The binder covers a surface of the target where strands and helices meet, with hydrophobic side chains lying among charged ones. The target is a DUF370 domain-containing protein from Mitsuokella, possibly just one domain of it, and the binder is a 94-residue minibinder.

Target sequence: MFLHLGSGVSVRTKDVIAIHDYTLFAAGDGIDYFGRLKEKKKIVDVTGGEDEPKSLVLTADLAYLSILSATTLANRTRLAWDKG

Starting binder: QKFLARGPGGPGFPYGSEEVQDTFDFFLKVSKANRKKVPKPVFINPERVSQYVGEKQAKELEAVIKEFKADPDADKKIIKRFERILAEMKKYFQ

Each mutant changes the binder and is compared with the working design, the best one so far. Every gain, loss and tie described here is a computational estimate, as is every structure, and nothing has been measured.

## Valine at 26

p.Phe26Val ranks worse than the starting design. Phe26, on the binder's first helix, rests against the target's His20, Leu24, Phe25, Asp29, Gly30 and Tyr33. With valine, the binder has no reliable predicted placement. Valine is hydrophobic too, but probably too short to span this patch.

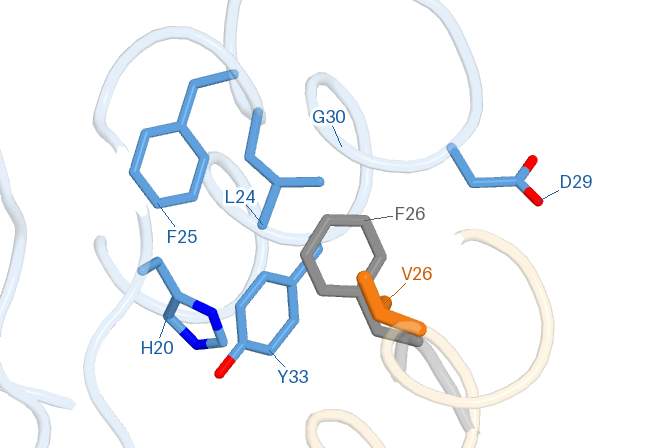
The p.Phe26Val site with target His20, Leu24, Phe25 and Tyr33, showing the old side chain in gray, the new one in orange and the target's residues in blue. Each close-up shows one of several predicted models, with close polar atoms joined by dashes; the text counts only contacts that most of the models share.

## Tryptophan at 43, tyrosine at 46

p.Phe43Trp/p.Pro46Tyr ranks about the same. In the binder's second helix, Phe43 lies against target Ile19, Ala70, Thr71, Ala74 and Arg78. Tryptophan retains only Ile19 and Ala74, including a backbone hydrogen bond to Ile19. Binder Pro46 grazes target Trp81, while tyrosine finds no lasting partner. The extra aromatic bulk brings no apparent benefit.

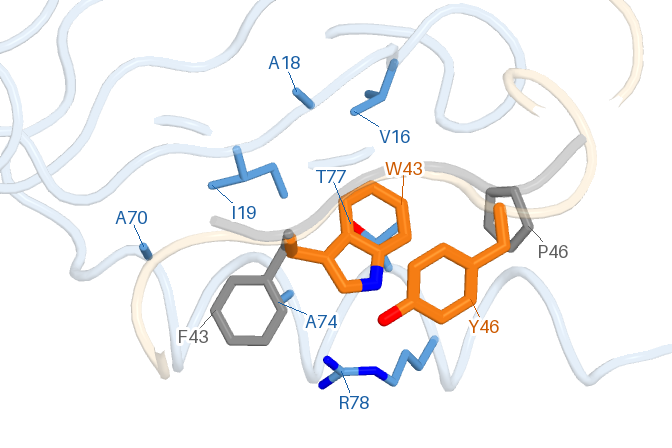
p.Phe43Trp/p.Pro46Tyr, with target Ile19, Ala70, Ala74 and Arg78.

## Aspartate at 43, threonine at 47

With p.Phe43Asp/p.Glu47Thr, the ranking is essentially unchanged. The binder's Asp43 gives up much of the ring's packing, but keeps the backbone bond to target Ile19 and forms a salt bridge with target Arg78, which may compensate. Binder position 47 has no steady contact before or after.

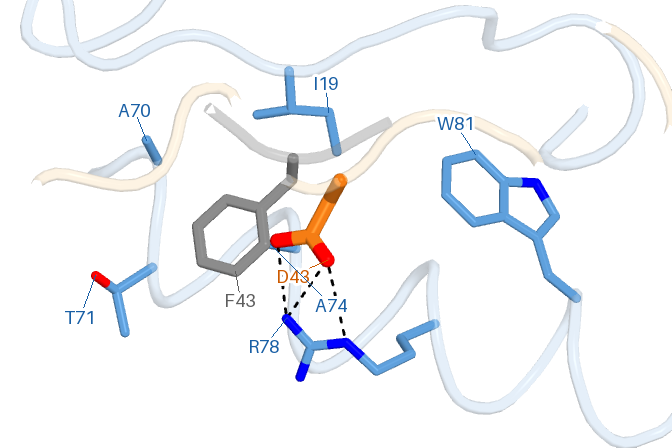
p.Phe43Asp, with target Ile19, Ala74 and Arg78.

## Arginine at 29, methionine at 44

p.Lys29Arg/p.Ile44Met also ties with the working design. Binder Lys29 leans on target Asp29. Arginine turns that contact into a salt bridge but comes close to the like charge of target Arg36, so the effects may cancel. Methionine, like the isoleucine before it, only brushes target Ile17, Ala18 and Trp81.

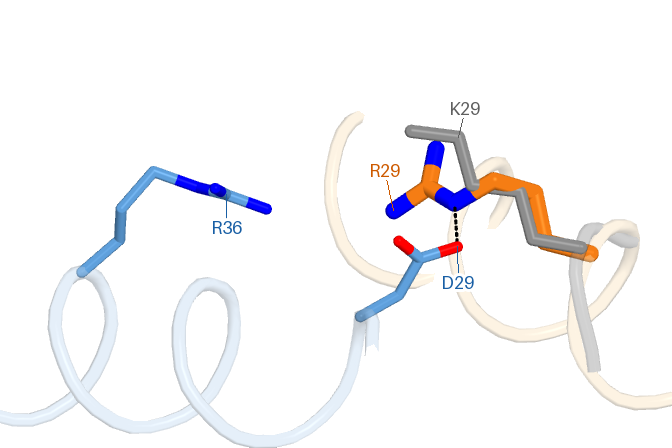
p.Lys29Arg, with target Asp29 and Arg36.

## Leucine at 43, alanine at 45

p.Phe43Leu/p.Asn45Ala makes no real difference to the ranking. Leucine touches less of the target than phenylalanine, and alanine loses the asparagine's hydrogen bond to the backbone of target Val16. Both positions keep their main-chain bonds, to target Ile19 and Ile17 respectively. In this pose, the backbone may matter more here than the side chains do.

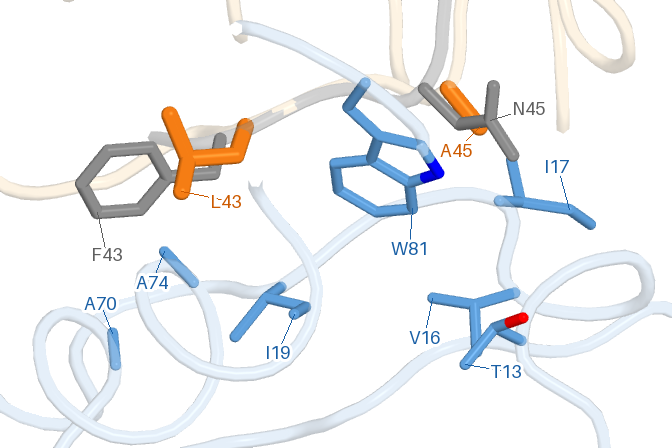
p.Phe43Leu/p.Asn45Ala, with target Val16, Ile17, Ile19, Ala74 and Trp81.

## Aspartate at 26

p.Phe26Asp ranks far worse. The ring's contacts around target Leu24 and Tyr33 give way to a complex that cannot be modelled with confidence. A short, charged side chain would cover little of this largely nonpolar patch, and would bring a negative charge near target Asp29.

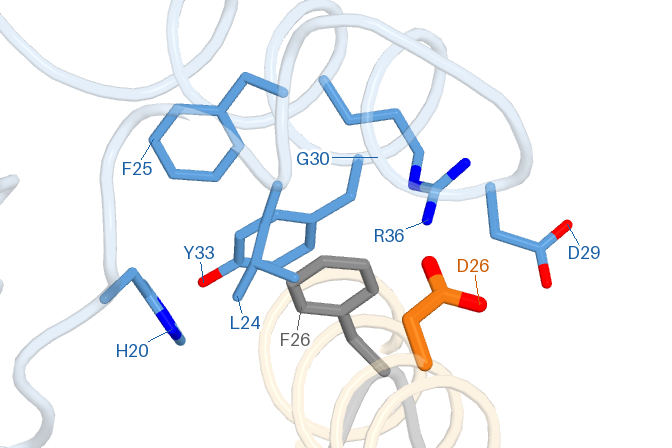
p.Phe26Asp laid onto the earlier design's pose, with target Leu24, Phe25, Asp29 and Tyr33.

## Threonine at 41

p.Pro41Thr ranks better and becomes the working design. Like proline, threonine at this spot in the binder's second helix touches target Asp21 and shares a backbone hydrogen bond with it. It also reaches target Leu24, while neighboring binder Val42 picks up target His20. Removing proline's rigid ring may let the segment settle more snugly.

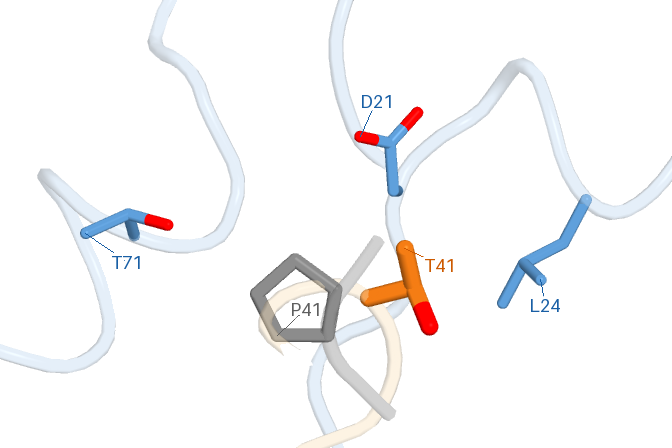
p.Pro41Thr, with target Asp21, Leu24 and Thr71.

## Proline at 29, arginine at 42

The mutant p.Lys29Pro/p.Val42Arg ranks far worse. Binder Lys29 touches target Asp29 and binder Val42 touches target His20, but the mutant has no dependable pose. Proline could disrupt the helix that carries the binder's Phe26, and arginine puts a long, charged chain where a compact one fits. Either or both could be responsible.

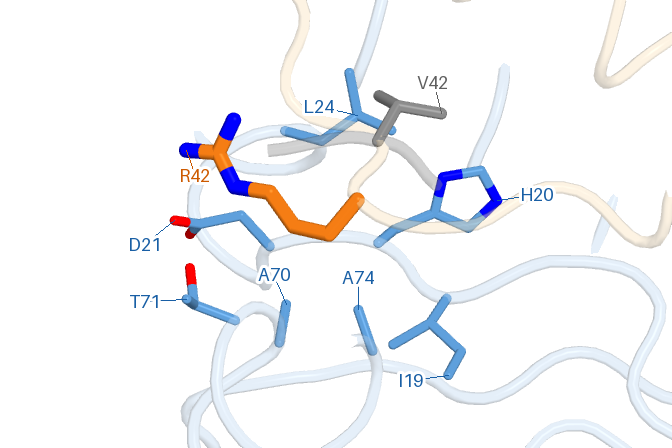
p.Val42Arg, with target Ile19, His20, Asp21 and Leu24.

## Phenylalanine at 30

p.Val30Phe ranks worse. Both side chains meet target Leu24 from the binder's first helix, but with the larger one the binder shifts. Its Val42 leaves target His20, and its Phe43 leaves target Ala70 and Thr71. Binder Arg48 gains a salt bridge with target Asp15, apparently too little to offset what looks like crowding.

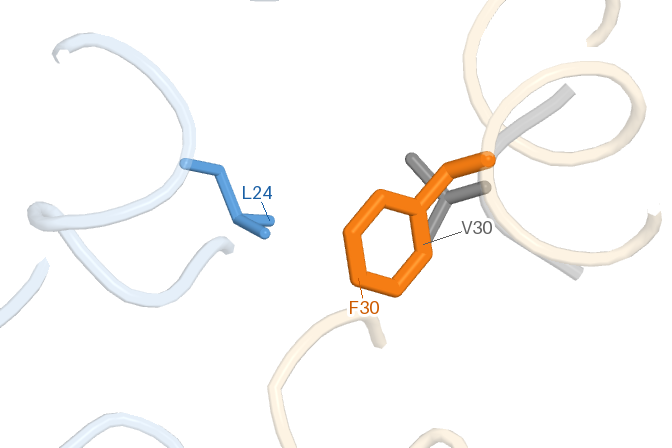
p.Val30Phe, with target Leu24.

## Tyrosine at 44, tryptophan at 84

p.Ile44Tyr/p.Arg84Trp comes out worse, too. The original side chains only skim the target, whereas tyrosine settles against target Ala18 and tryptophan, on the fourth helix, against target Trp81 and Lys83. Meanwhile, binder Phe26 and Val30 lose target Leu24, and binder Glu19 loses its salt bridge with target Lys41. The new contacts may come at the first helix's expense.

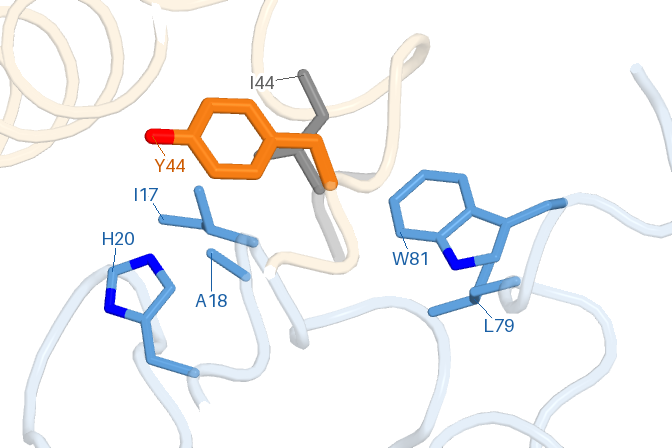
p.Ile44Tyr, with target Ile17, Ala18 and Trp81.

## Tryptophan at 26, histidine at 45

p.Phe26Trp/p.Asn45His ranks worse than the working design. Tryptophan meets the same target residues as phenylalanine, but binder Val30 and Thr41 lose target Leu24, and binder Asp22 loses target Tyr33. Histidine reaches target Leu79 while giving up the hydrogen bond to target Val16. The larger ring at 26 may nudge its neighbors away, though the two effects cannot be separated.

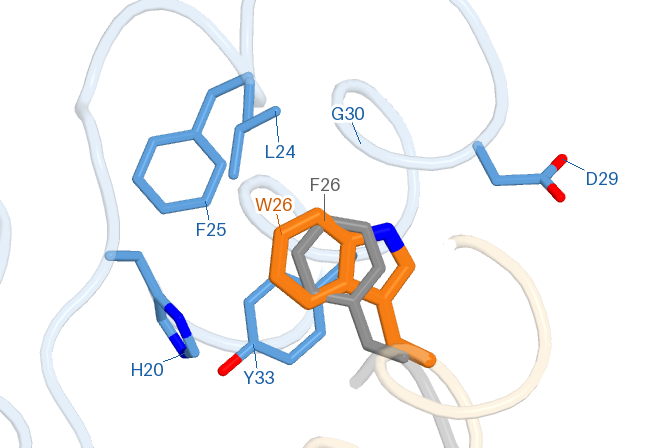
p.Phe26Trp from the histidine mutant, with target His20, Leu24, Phe25 and Tyr33.

## Tryptophan at 26, glutamine at 45

For p.Phe26Trp/p.Asn45Gln, the ranking is again worse. Tryptophan keeps the phenylalanine's partners, and glutamine trades the bond to target Val16 for contact with target Leu79 and Trp81. Alanine at 45 lost that bond without a drop in an earlier design, which casts suspicion on the tryptophan. Still, both tryptophan mutants also enlarge residue 45, so the cause stays open.

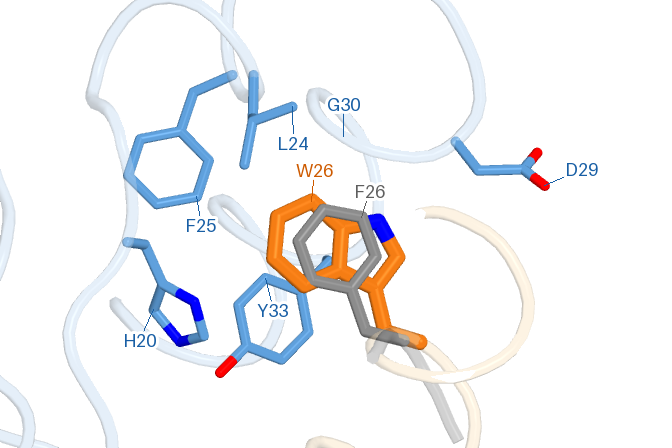
p.Phe26Trp from the glutamine mutant, with target His20, Leu24, Phe25 and Tyr33.

## Tyrosine at 3, isoleucine at 19

p.Phe3Tyr/p.Glu19Ile ranks better, and both mutations are carried forward. On the binder's first helix, Glu19 forms a salt bridge with target Lys41. Isoleucine instead nestles against target Leu37, Lys40 and Lys41, whose long lysine stems offer nonpolar surface. Binder Asp22 also gains a salt bridge with target Lys40. Binder position 3, in a loop, has no steady target contact either way, so isoleucine is the likelier contributor, though it is not tested alone.

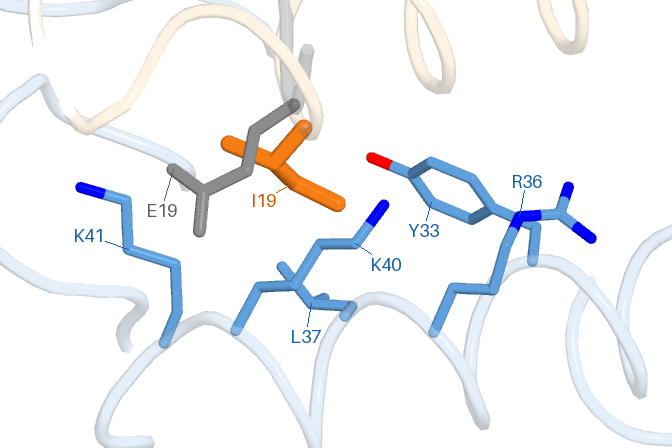
p.Glu19Ile, with target Leu37, Lys40 and Lys41.

## Leucine at 27, isoleucine at 46

p.Phe27Leu/p.Pro46Ile ranks better and takes over as the working design. Binder Phe27 has no lasting target contact, but leucine reaches target His20. Position 46 stays out of steady contact. The pose shifts, bringing the binder's loop residues Phe13 and Pro14 onto target Ile17, while binder Ile19 loses target Lys40 and binder Thr23 loses target Leu58. A smaller residue at 27 or the removal of a helical proline could each permit this reseating.

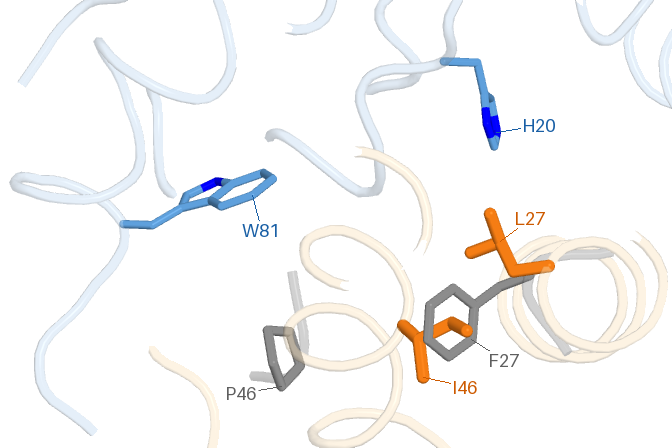
p.Phe27Leu/p.Pro46Ile, with target His20 and Trp81.

## Glutamate at 48

p.Arg48Glu leaves the ranking about level. From the binder's second helix, arginine donates hydrogen bonds to the backbone of target Thr13, Lys14 and Val16. Glutamate loses these, stays against target Trp81 and adds target Ile17. The contacts do not clearly explain the tie, but the bonds seem dispensable.

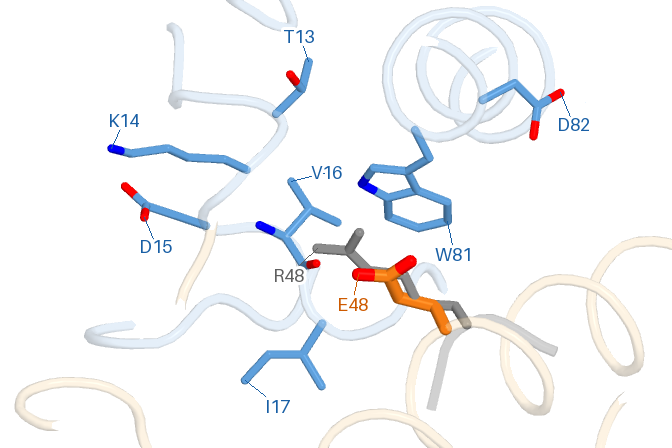
p.Arg48Glu, with target Thr13, Lys14, Val16, Ile17 and Trp81.

## Glutamine at 26

p.Phe26Gln ranks far worse. Glutamine touches target Phe25 and Tyr33 but loses the ring's contacts with target His20, Leu24, Asp29 and Gly30. Binder Lys29 also parts from target Asp29. A flexible, polar side chain seems a poor substitute for a flat, hydrophobic face, even without a charge.

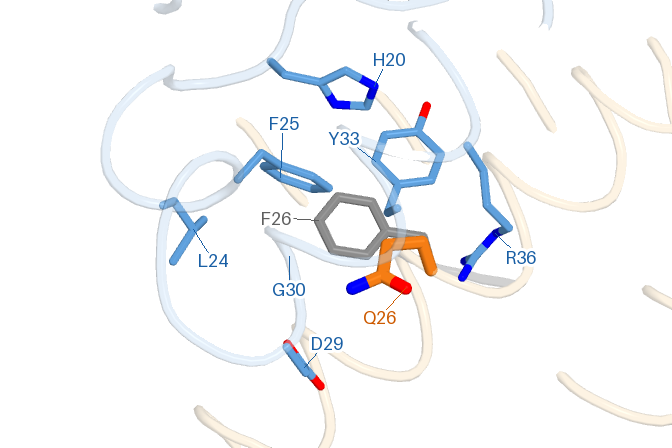
p.Phe26Gln, with target His20, Leu24, Phe25, Gly30 and Tyr33.

## What this target wants

The best design carries p.Phe3Tyr/p.Glu19Ile/p.Phe27Leu/p.Pro41Thr/p.Pro46Ile. It ranks far better than the start, and its interface is predicted with confidence.

Final binder: QKYLARGPGGPGFPYGSEIVQDTFDFLLKVSKANRKKVPKTVFINIERVSQYVGEKQAKELEAVIKEFKADPDADKKIIKRFERILAEMKKYFQ

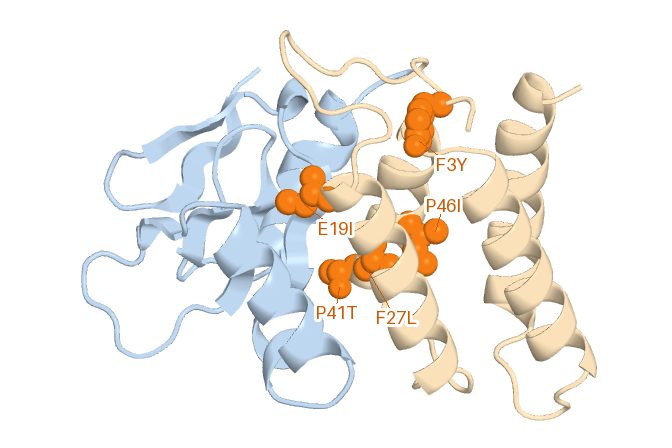
The whole final complex, with the target in pale blue, the binder in pale orange and the side chains that differ from the start as orange spheres.

Above all, the predictions favor phenylalanine at binder position 26, between target His20, Leu24 and Tyr33. Along the same helix, they favor hydrophobic Ile19 against target Leu37, Lys41 and Leu58, and Leu27 beside target His20, although each arrived with a second mutation. Binder Glu18 and Asp22 complement target Lys40 and Arg36, and binder Thr23 hydrogen-bonds to target Tyr33, but these positions were never varied.

On the second helix, threonine is preferred to proline at 41, where it ends up against target Ala70 and Thr71. Binder positions 43 and 48 appear tolerant of quite different side chains.

The predictions argue against small or polar residues at 26 and a bulky ring at 30. With less certainty, since they were tried in pairs, they also disfavor tryptophan at 26 with a larger residue at 45, proline at 29 with arginine at 42, and aromatics at 44 and 84. Extra contacts elsewhere are not expected to improve binding if they unseat the first helix.